# Editing a nanobody against a cassava pentatricopeptide-repeat protein

The target is a protein from cassava (Manihot esculenta), annotated as containing the pentacotripeptide-repeat region of PRORP; the sequence here may be just one domain. The site is a largely helical surface, with a hydrophobic patch bordered by charged side chains.

Target sequence: MEESQLKPDLVTYSILINGMCKAGKINDAKELFSSLFENGLQPDVYVYSTIMKGLCQQGLMDEAYKVFKDMEKVGCLPNNCCYNIIIQGFLKHEDLPKASELIIEMVDKGFSADAATTELVVHLSLNNDLILRLLKVLARI

Starting nanobody (VHH): QVQLQESGGGLVQAGGSLRLSCAASGNTFRFERTGWYRQAPGKEREFVAAIGYLDVTKYADSVKGRFTISRDNAKNTVYLQMNSLKPEDTAVYYCASGSGRYWGQGTQVTVSS

Modelled complex:
């Protein structure tokens, strides 16, 4: 194998992973993620959130949640964006128990719902008492 | 530093099965590509199978349909289930991680006709 002297940086990996996700080539995105570690790089929160978002968009929620938990295990703590991505994924796929669990966790850590998450919660709350209670949590003073 | 320890090799008759194990260390195990290579006497080491993050698998054409790679992240262990073994599968099997950065010491698989 002949290798270039130049190694892709995290920005390049993020662009490539995002492109693979948008093209529906989720296995290629996963392989790029593995090669990042093999090339001596450590993903930042943006790289993790990029592949999480791609997995959510493909309906692969179990895998997206694994990424969310895996980043904590290596000391890359999920930020506000990560929480909103994974919560929106569970809301869109109607896993309301998991979404509610994560919303409570997000608020307990001092994060907040973005506009897209809030819109989803409001929409769902019209017919669901659990979600209505979550809307009240998100609106706290 | 990653350490890899293979086990499960041995002697088996053609058509038989073996399961190889590769125990690894390190907290990034679940993210890294770990796989198996083999080397028959007088031949170059060749790729057999690999498993990467979120269980993306790759197999050499010569083993597709007969070998299955899997892993258990809780045990930091990769498995190679080898079915329908042929004498041509006789080799020392090596576990490798980090695209060949780390290697185990190998385990002998011998398939008798």
């Amino acid at each position: 194998m002949e290798e270039s002297q130049l190694k892709p940086d995290l920005v390049t990996y993020s662009i490539l992973i995002n492109g693979m996700c948008k093209a529906g080539k989720i296995n290629d995105a996963k392989e790029l993620f593995s090669s990042l570690f093999e090339n001596g790089l450590q993903p930042d929160v943006y790289v993790y959130s990029t592949i999480m978002k791609g997995l959510c968009q493909q309906g692969l929620m179990d895998e997206a949640y694994k990424v969310f938990k895996d980043m904590e295990k290596v000391g890359c703590l999920p930020n506000n964006c990560c929480y909103n991505i994974i919560i929106q994924g569970f809301l869109k796929h109607e896993d309301l128990p998991k979404a509610s669990e994560l919303i409570i966790e997000m608020v307990d850590k001092g994060f907040s719902a973005d506009a897209a998450t809030t819109e989803l919660v409001v929409h769902l709350s019209l017919n669901n008492d659990l979600i209505l209670r979550l809307l009240k949590v998100l609106a706290r003073i | 530093q990653v350490q890899l320890q293979e086990s499960g090799g041995g002697l088996v008759q053609a058509g038989g099965s073996l399961r190889l194990s590769c125990a690894a260390s390190g907290n990034t195990f679940r993210f890294e590509r770990t796989g198996w290579y083999r080397q028959a006497p007088g031949k170059e080491r060749e790729f057999v199978a690999a498993i990467g993050y979120l269980d993306v698998t790759k197999y050499a054409d010569s083993v597709k349909g007969r070998f299955t790679i899997s892993r258990d992240n809780a045990k930091n262990t990769v498995y190679l289930q080898m079915n329908s073994l042929k004498p041509e599968d006789t080799a020392v099997y090596y576990c490798a991680s980090g695209s060949g950065r780390y290697w185990g010491q190998g385990t002998q698989v011998t398939v008798s006709s």

Numbering is sequential along each chain rather than following an antibody scheme. All structures and binding effects here are computed, not measured.

At the start, the binder's Phe31 (CDR1) and Tyr53 and Leu54 (CDR2) cover the target's Phe33, Phe37, Tyr48, Leu55, Val67 and Val74. The binder's Arg30 and Arg33 form salt bridges with target Asp70 and Glu38, respectively, and CDR3 also reaches Glu38. Each step edits the binder and is compared with the best design so far, the reference.

## Step 1: p.Val56Leu + p.Gly98Arg

Val56 in CDR2 rests on target Lys30 and Glu31, while Gly98 in CDR3 only grazes target Glu38. Were the binder to take on both edits, the predicted result would be improved binding, so this becomes the reference. Leu56 additionally reaches target Asn27, and Arg98 lies against Glu38. Longer reach and a positive charge beside an acid could both help, though their shares cannot be separated.

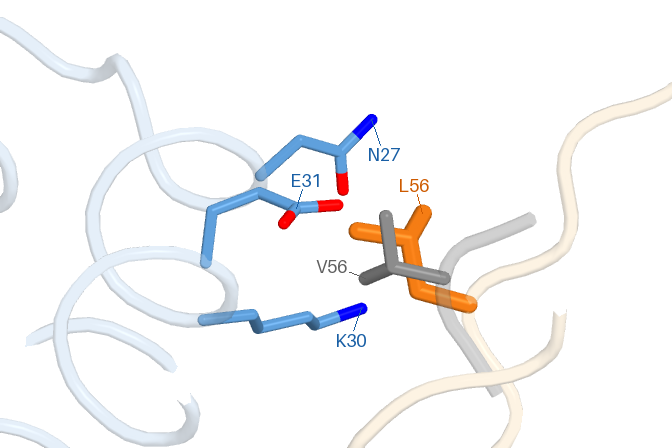
The p.Val56Leu edit beside target Asn27, Lys30 and Glu31, with the old side chain gray, the new one orange and target residues blue. These views use one predicted model apiece and draw its polar contacts as dashes; the text follows the consensus of the predictions, so the two can differ.

## Step 2: p.Leu54Lys + p.Arg101Gly

Leu54 contacts target Lys30, Leu55, Glu63, Lys66 and Val67; Arg101 in CDR3 sits near a like charge, target Lys7. Swapping in lysine and glycine is predicted to leave a far weaker binder. No reliable pose emerges. A lysine among hydrophobic residues and two other lysines is a plausible cause, but losing Arg101 may also matter.

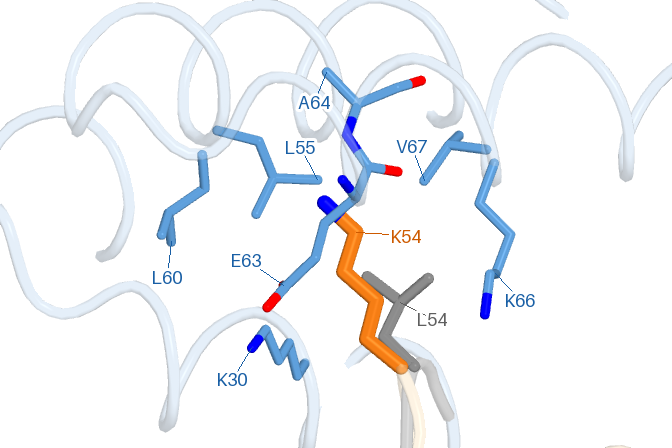
The p.Leu54Lys edit, overlaid on the reference pose, with target Lys30, Leu55, Glu63, Lys66 and Val67.

## Step 3: p.Phe31Pro

Phe31 packs against target Phe33, Phe37, Asp70 and Val74, and its backbone hydrogen-bonds to target Ser34. Upon this edit, the complex is predicted to form far less readily. The binder cannot be placed with confidence. Proline offers much less hydrophobic reach and constrains the backbone, either of which could unseat CDR1.

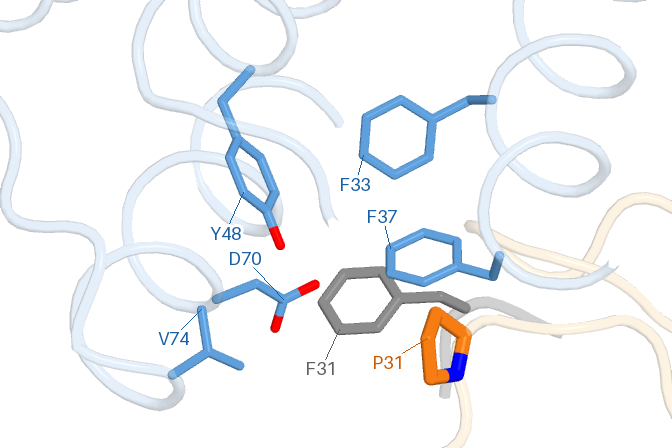
The p.Phe31Pro edit with target Phe33, Phe37, Tyr48, Asp70 and Val74.

## Step 4: p.Phe31Pro + p.Tyr53Phe

Phe31 has the contacts just described. Tyr53 lies on target Phe33 and Val67, hydrogen-bonding to Asp70 and, through its backbone, to Ser34. With both edits, the expected result is a large loss of binding, again without a trustworthy pose. Proline does this alone, so we learn little about position 53.

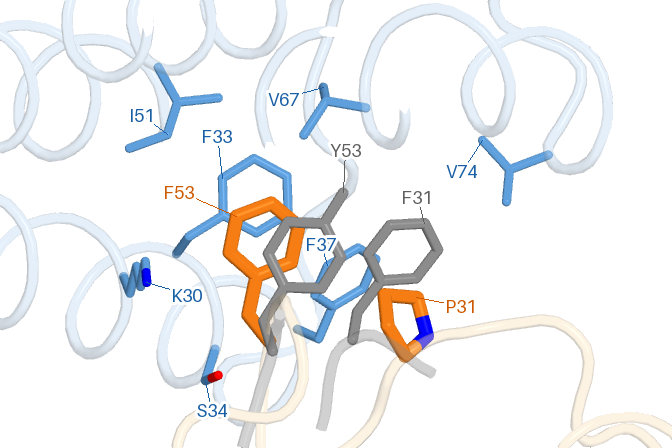
The p.Phe31Pro and p.Tyr53Phe edits with target Phe33, Ser34, Phe37, Ile51 and Val67.

## Step 5: p.Tyr53Phe

This edit alone removes the hydroxyl through which Tyr53 bonds to target Asp70. Swapping in phenylalanine is predicted to make a far stronger binder, and it becomes the reference. Phe53 keeps target Phe33, Val67 and the backbone bond to Ser34, and adds Lys30 and Ile51. The binder's Glu32 and Arg98 also gain contact with target Phe37. Freed of a hydroxyl that needs a polar partner, the ring probably settles better into the hydrophobic patch.

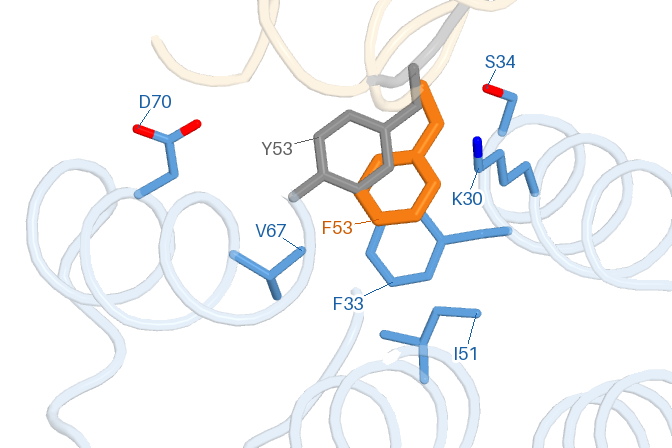
The p.Tyr53Phe edit with target Lys30, Phe33, Ser34, Ile51, Val67 and Asp70.

## Step 6: p.Phe53Val + p.Arg98Lys

Phe53 sits among target Lys30, Phe33, Ile51 and Val67, and Arg98 leans on target Phe37 and Glu38. Upon these edits, the modelled complex forms far less readily and has no dependable pose. Lysine preserves the charge, so I suspect valine is too small to replace the ring, though neither edit is isolated.

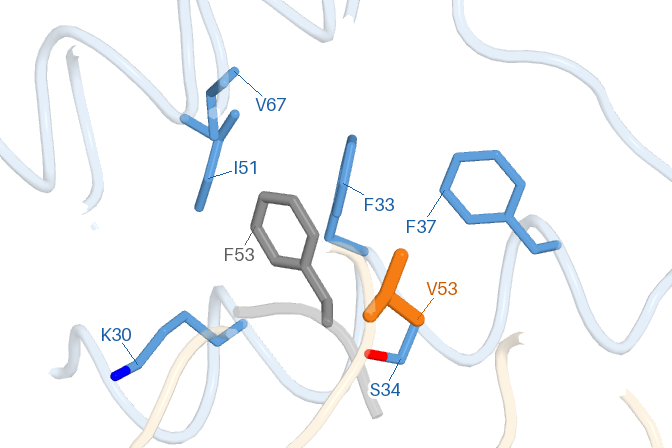
The p.Phe53Val edit with target Lys30, Phe33, Ile51 and Val67.

## Step 7: p.Arg33Ser + p.Phe53Glu

Arg33 in CDR1 forms a salt bridge with target Glu38, touches Ser34 and bonds to the Glu31 backbone; Phe53 occupies the hydrophobic patch. Were the binder to take on this pair, predicted binding would fall sharply. No convincing pose is found. Removing a salt bridge and burying an acid could each be costly.

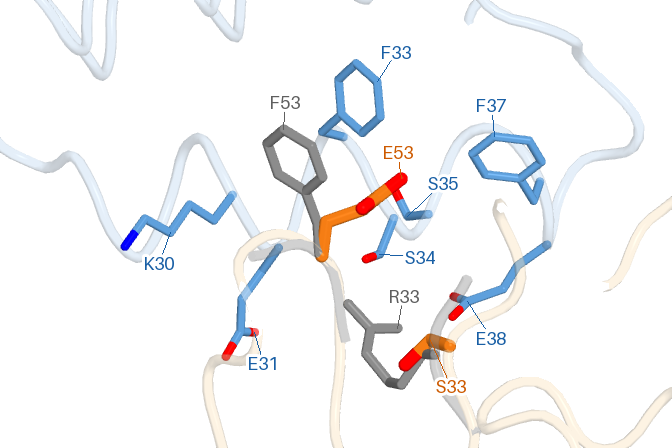
The p.Arg33Ser and p.Phe53Glu edits, overlaid on the reference pose, with target Glu31, Phe33, Ser34 and Glu38.

## Step 8: p.Phe53Tyr + p.Arg101Ser

Phe53 reaches target Lys30 and Ile51 as well as Phe33 and Val67, while Arg101 rests on target Glu38 and bonds to its backbone. Swapping in tyrosine and serine should leave a much weaker binder, the prediction says. Tyr53 regains the Asp70 hydrogen bond but gives up Lys30 and Ile51, and Ser101 makes no lasting contact. Reversing step 5 could explain the loss, leaving the cost of serine uncertain.

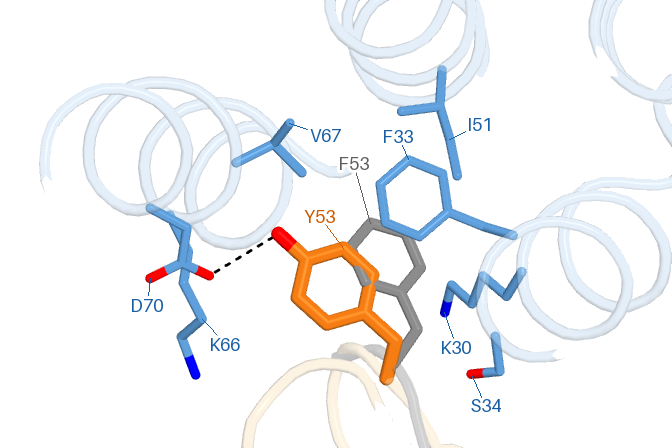
The p.Phe53Tyr edit with target Lys30, Phe33, Ile51, Val67 and Asp70.

## Step 9: p.Phe31Ser + p.Phe53Lys

Both rings touch target Phe33, with Phe31 extending to Phe37, Tyr48, Asp70 and Val74, and Phe53 to Lys30, Ile51 and Val67. Upon their replacement, the complex is expected to form far less readily. The pose is unresolved, probably because a small polar residue and a charged one cover this hydrophobic surface poorly.

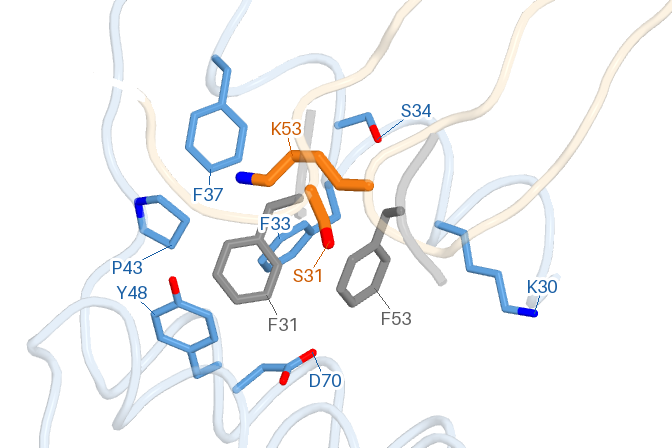
The p.Phe31Ser and p.Phe53Lys edits, overlaid on the reference pose, with target Lys30, Phe33, Phe37 and Tyr48.

## Step 10: p.Phe31Ala

Phe31 spans the target from Phe33 and Phe37 across to Tyr48, Asp70 and Val74. With alanine there, the computed result is a large loss of binding. Ala31 touches only target Phe37, and the binder's Arg101 loses its bond to the target's Glu38 backbone. A methyl group seems too small to fill this space.

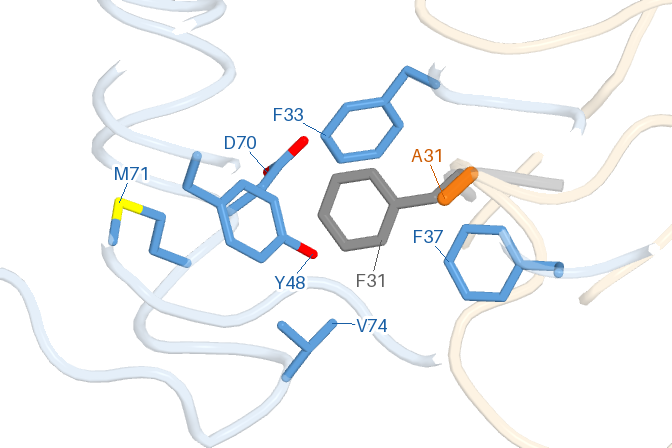
The p.Phe31Ala edit with target Phe33, Phe37, Tyr48, Asp70 and Val74.

## Step 11: p.Thr28Phe + p.Phe31Leu

Thr28 in CDR1 touches only target Phe37, next to the surface Phe31 covers. Swapping in both edits is predicted to give a stronger binder, which becomes the reference. Phe28 spreads over target Phe37, Gln42 and Val74. Leu31 retains Phe33, Phe37, Tyr48 and Val74 but loses Asp70 and the backbone bond to Ser34. The binder's Asn27 and Arg30 now also meet target Val74, with Asn27 bonding to its backbone. Broader hydrophobic coverage may explain the gain, although neither edit can be credited alone.

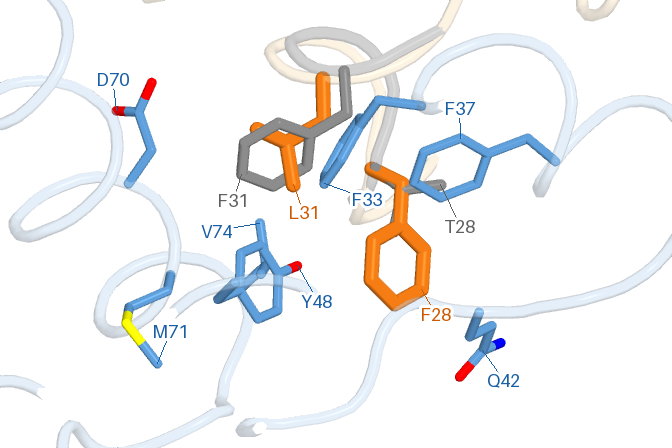
The p.Thr28Phe and p.Phe31Leu edits with target Phe33, Phe37, Gln42, Tyr48 and Val74.

## Step 12: p.Phe28Leu + p.Leu54Phe

Phe28 covers target Phe37, Gln42 and Val74, while Leu54 fits among target Lys30, Leu55, Glu63, Lys66 and Val67. Upon this exchange, the predicted complex forms far less readily, with no credible pose. Both positions stay hydrophobic, so shape may be the issue: too little surface at 28, too much bulk at 54, or both.

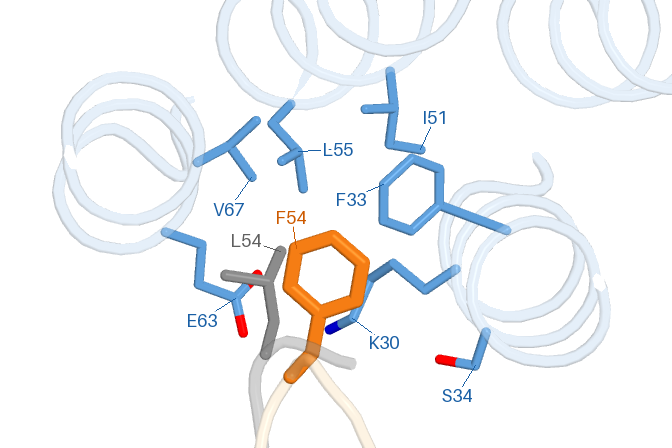
The p.Leu54Phe edit with target Lys30, Leu55, Glu63 and Val67.

## Step 13: p.Arg33Pro + p.Gly52Tyr

Arg33 now forms salt bridges with target Glu31 and Glu38 and touches Ser34, which Gly52 in CDR2 just brushes. Were the binder to take on these edits, a steep drop in binding would be expected. Pro33 contacts target Ser34 and Phe37, and Tyr52 contacts Ser34, but both salt bridges disappear. The binder's Asn27 also leaves target Val74, and Phe28 leaves Phe37, suggesting that CDR1 shifts.

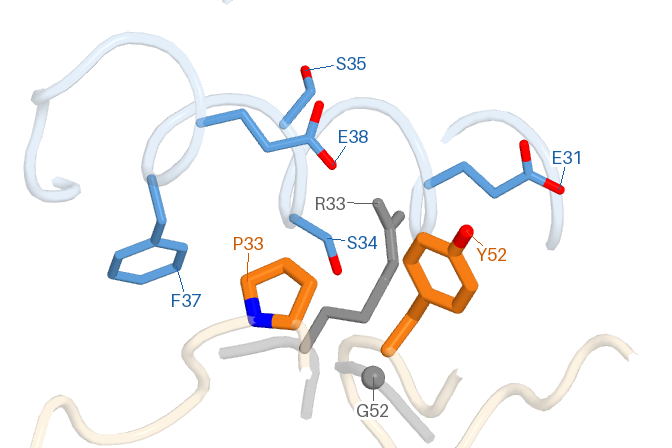
The p.Arg33Pro and p.Gly52Tyr edits with target Glu31, Ser34, Phe37 and Glu38.

## Step 14: p.Phe53Leu

Phe53 still packs against target Lys30, Phe33, Ile51 and Val67. Swapping in leucine is predicted to leave a far weaker binder, for which no secure pose emerges. As a lone edit, this is informative: hydrophobicity is apparently insufficient here, and the ring's size and flatness probably matter.

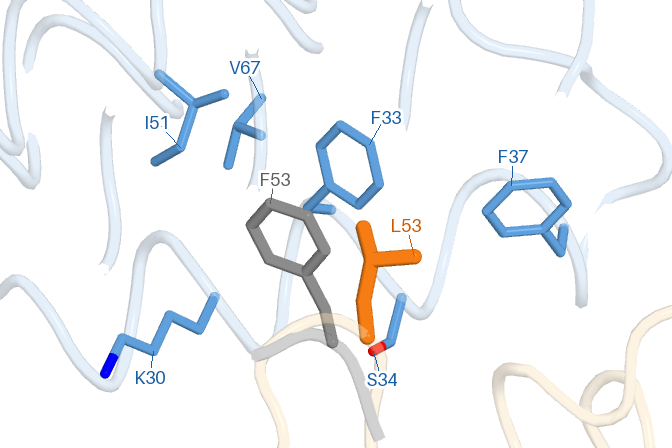
The p.Phe53Leu edit, overlaid on the reference pose, with target Lys30, Phe33, Ile51 and Val67.

## Step 15: p.Arg98Met

Arg98 lies against target Phe37 and Glu38. Upon this edit, the complex is computed to form less readily. Met98 keeps Glu38 but loses Phe37, while the binder's Arg101 and Asn27 lose packing on target Glu38 and Val74, respectively. Methionine has length but lacks the flat, positive guanidinium group, which likely suits an aromatic ring beside an acid.

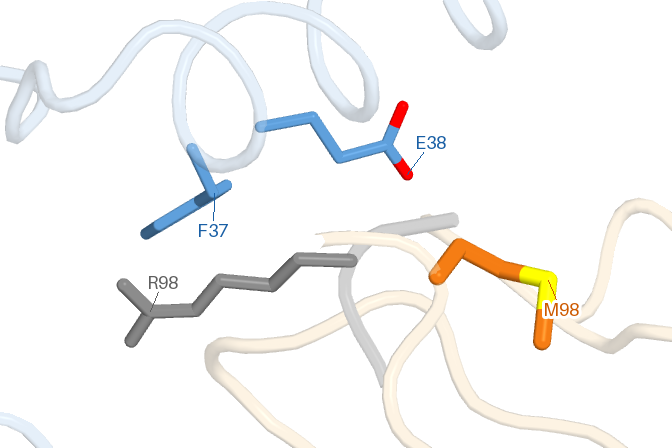
The p.Arg98Met edit with target Phe37 and Glu38.

## Step 16: p.Glu32Tyr + p.Arg98Gly

Glu32 in CDR1 touches target Phe37, and Arg98 touches both Phe37 and Glu38. With both replaced, the predicted result is much poorer binding. Tyr32 gains no new partner, and Gly98 makes no persistent contact. The binder's Asn27 loses target Val74, and Leu31 loses Tyr48. Removing arginine probably contributes, as in step 15, but tyrosine may also disturb CDR1.

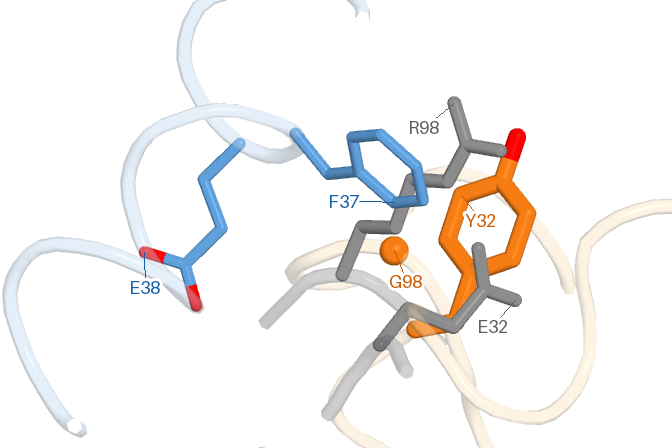
The p.Glu32Tyr and p.Arg98Gly edits with target Phe37 and Glu38.

## Step 17: p.Arg33Glu + p.Phe53Val

Arg33 pairs with target Glu31 and Glu38, and Phe53 fills the patch by target Phe33, Ile51 and Val67. Swapping in glutamate and valine is expected to leave a far weaker binder. No pose is well supported. An acid facing two acids should repel them, and valine likely underfills the ring's place; either might suffice.

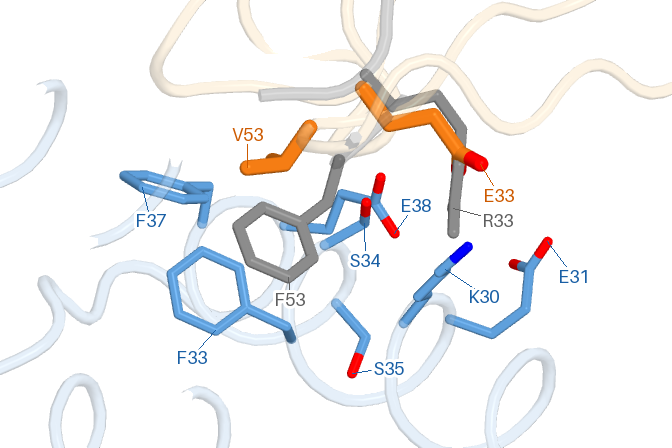
The p.Arg33Glu and p.Phe53Val edits, overlaid on the reference pose, with target Glu31, Phe33, Ser34 and Glu38.

## The resulting design

The best design is that of step 11, carrying p.Thr28Phe + p.Phe31Leu + p.Tyr53Phe + p.Val56Leu + p.Gly98Arg. It is predicted to bind far better than the start, with a confidently modelled interface.

Final sequence: QVQLQESGGGLVQAGGSLRLSCAASGNFFRLERTGWYRQAPGKEREFVAAIGFLDLTKYADSVKGRFTISRDNAKNTVYLQMNSLKPEDTAVYYCASRSGRYWGQGTQVTVSS

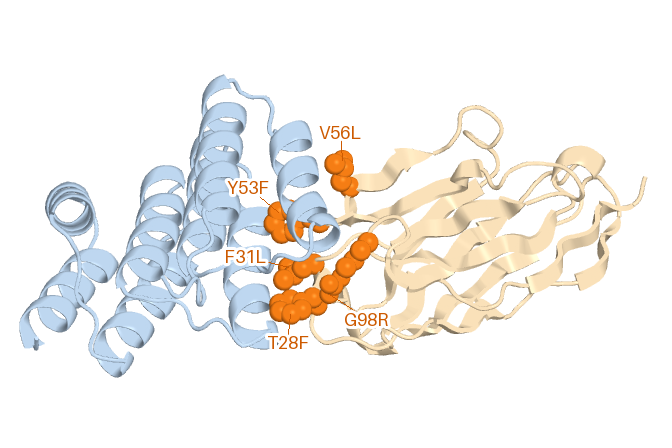
The whole final complex, with the target pale blue, the binder pale orange and side chains that differ from the start as orange spheres.

## What the target wants

The predictions favor close hydrophobic packing at the center. The clearest preference is phenylalanine at binder position 53, against target Phe33, Ile51 and Val67; it outperforms both tyrosine, despite that residue's extra hydrogen bond, and leucine. Position 31 needs a sizeable hydrophobic side chain against target Phe33, Phe37, Tyr48 and Val74, with leucine serving when Phe28 accompanies it. Leucines at 54 and 56 complete the CDR2 surface, though their evidence comes only from paired edits.

At the rim, the predictions favor positive charge facing the target's acids: binder Arg33 between Glu31 and Glu38, and Arg98 against Phe37 and Glu38. Binder Arg30 and Lys58 pair with target Asp70 and Glu31, respectively, and Ser99 hydrogen-bonds to Glu38, but none of these three is tested.

The predictions argue against alanine or proline at 31, smaller or charged residues at 53, and giving up Arg98. Replacing Arg33, Leu54 or Arg101 also looks risky, although each is only ever changed alongside another edit.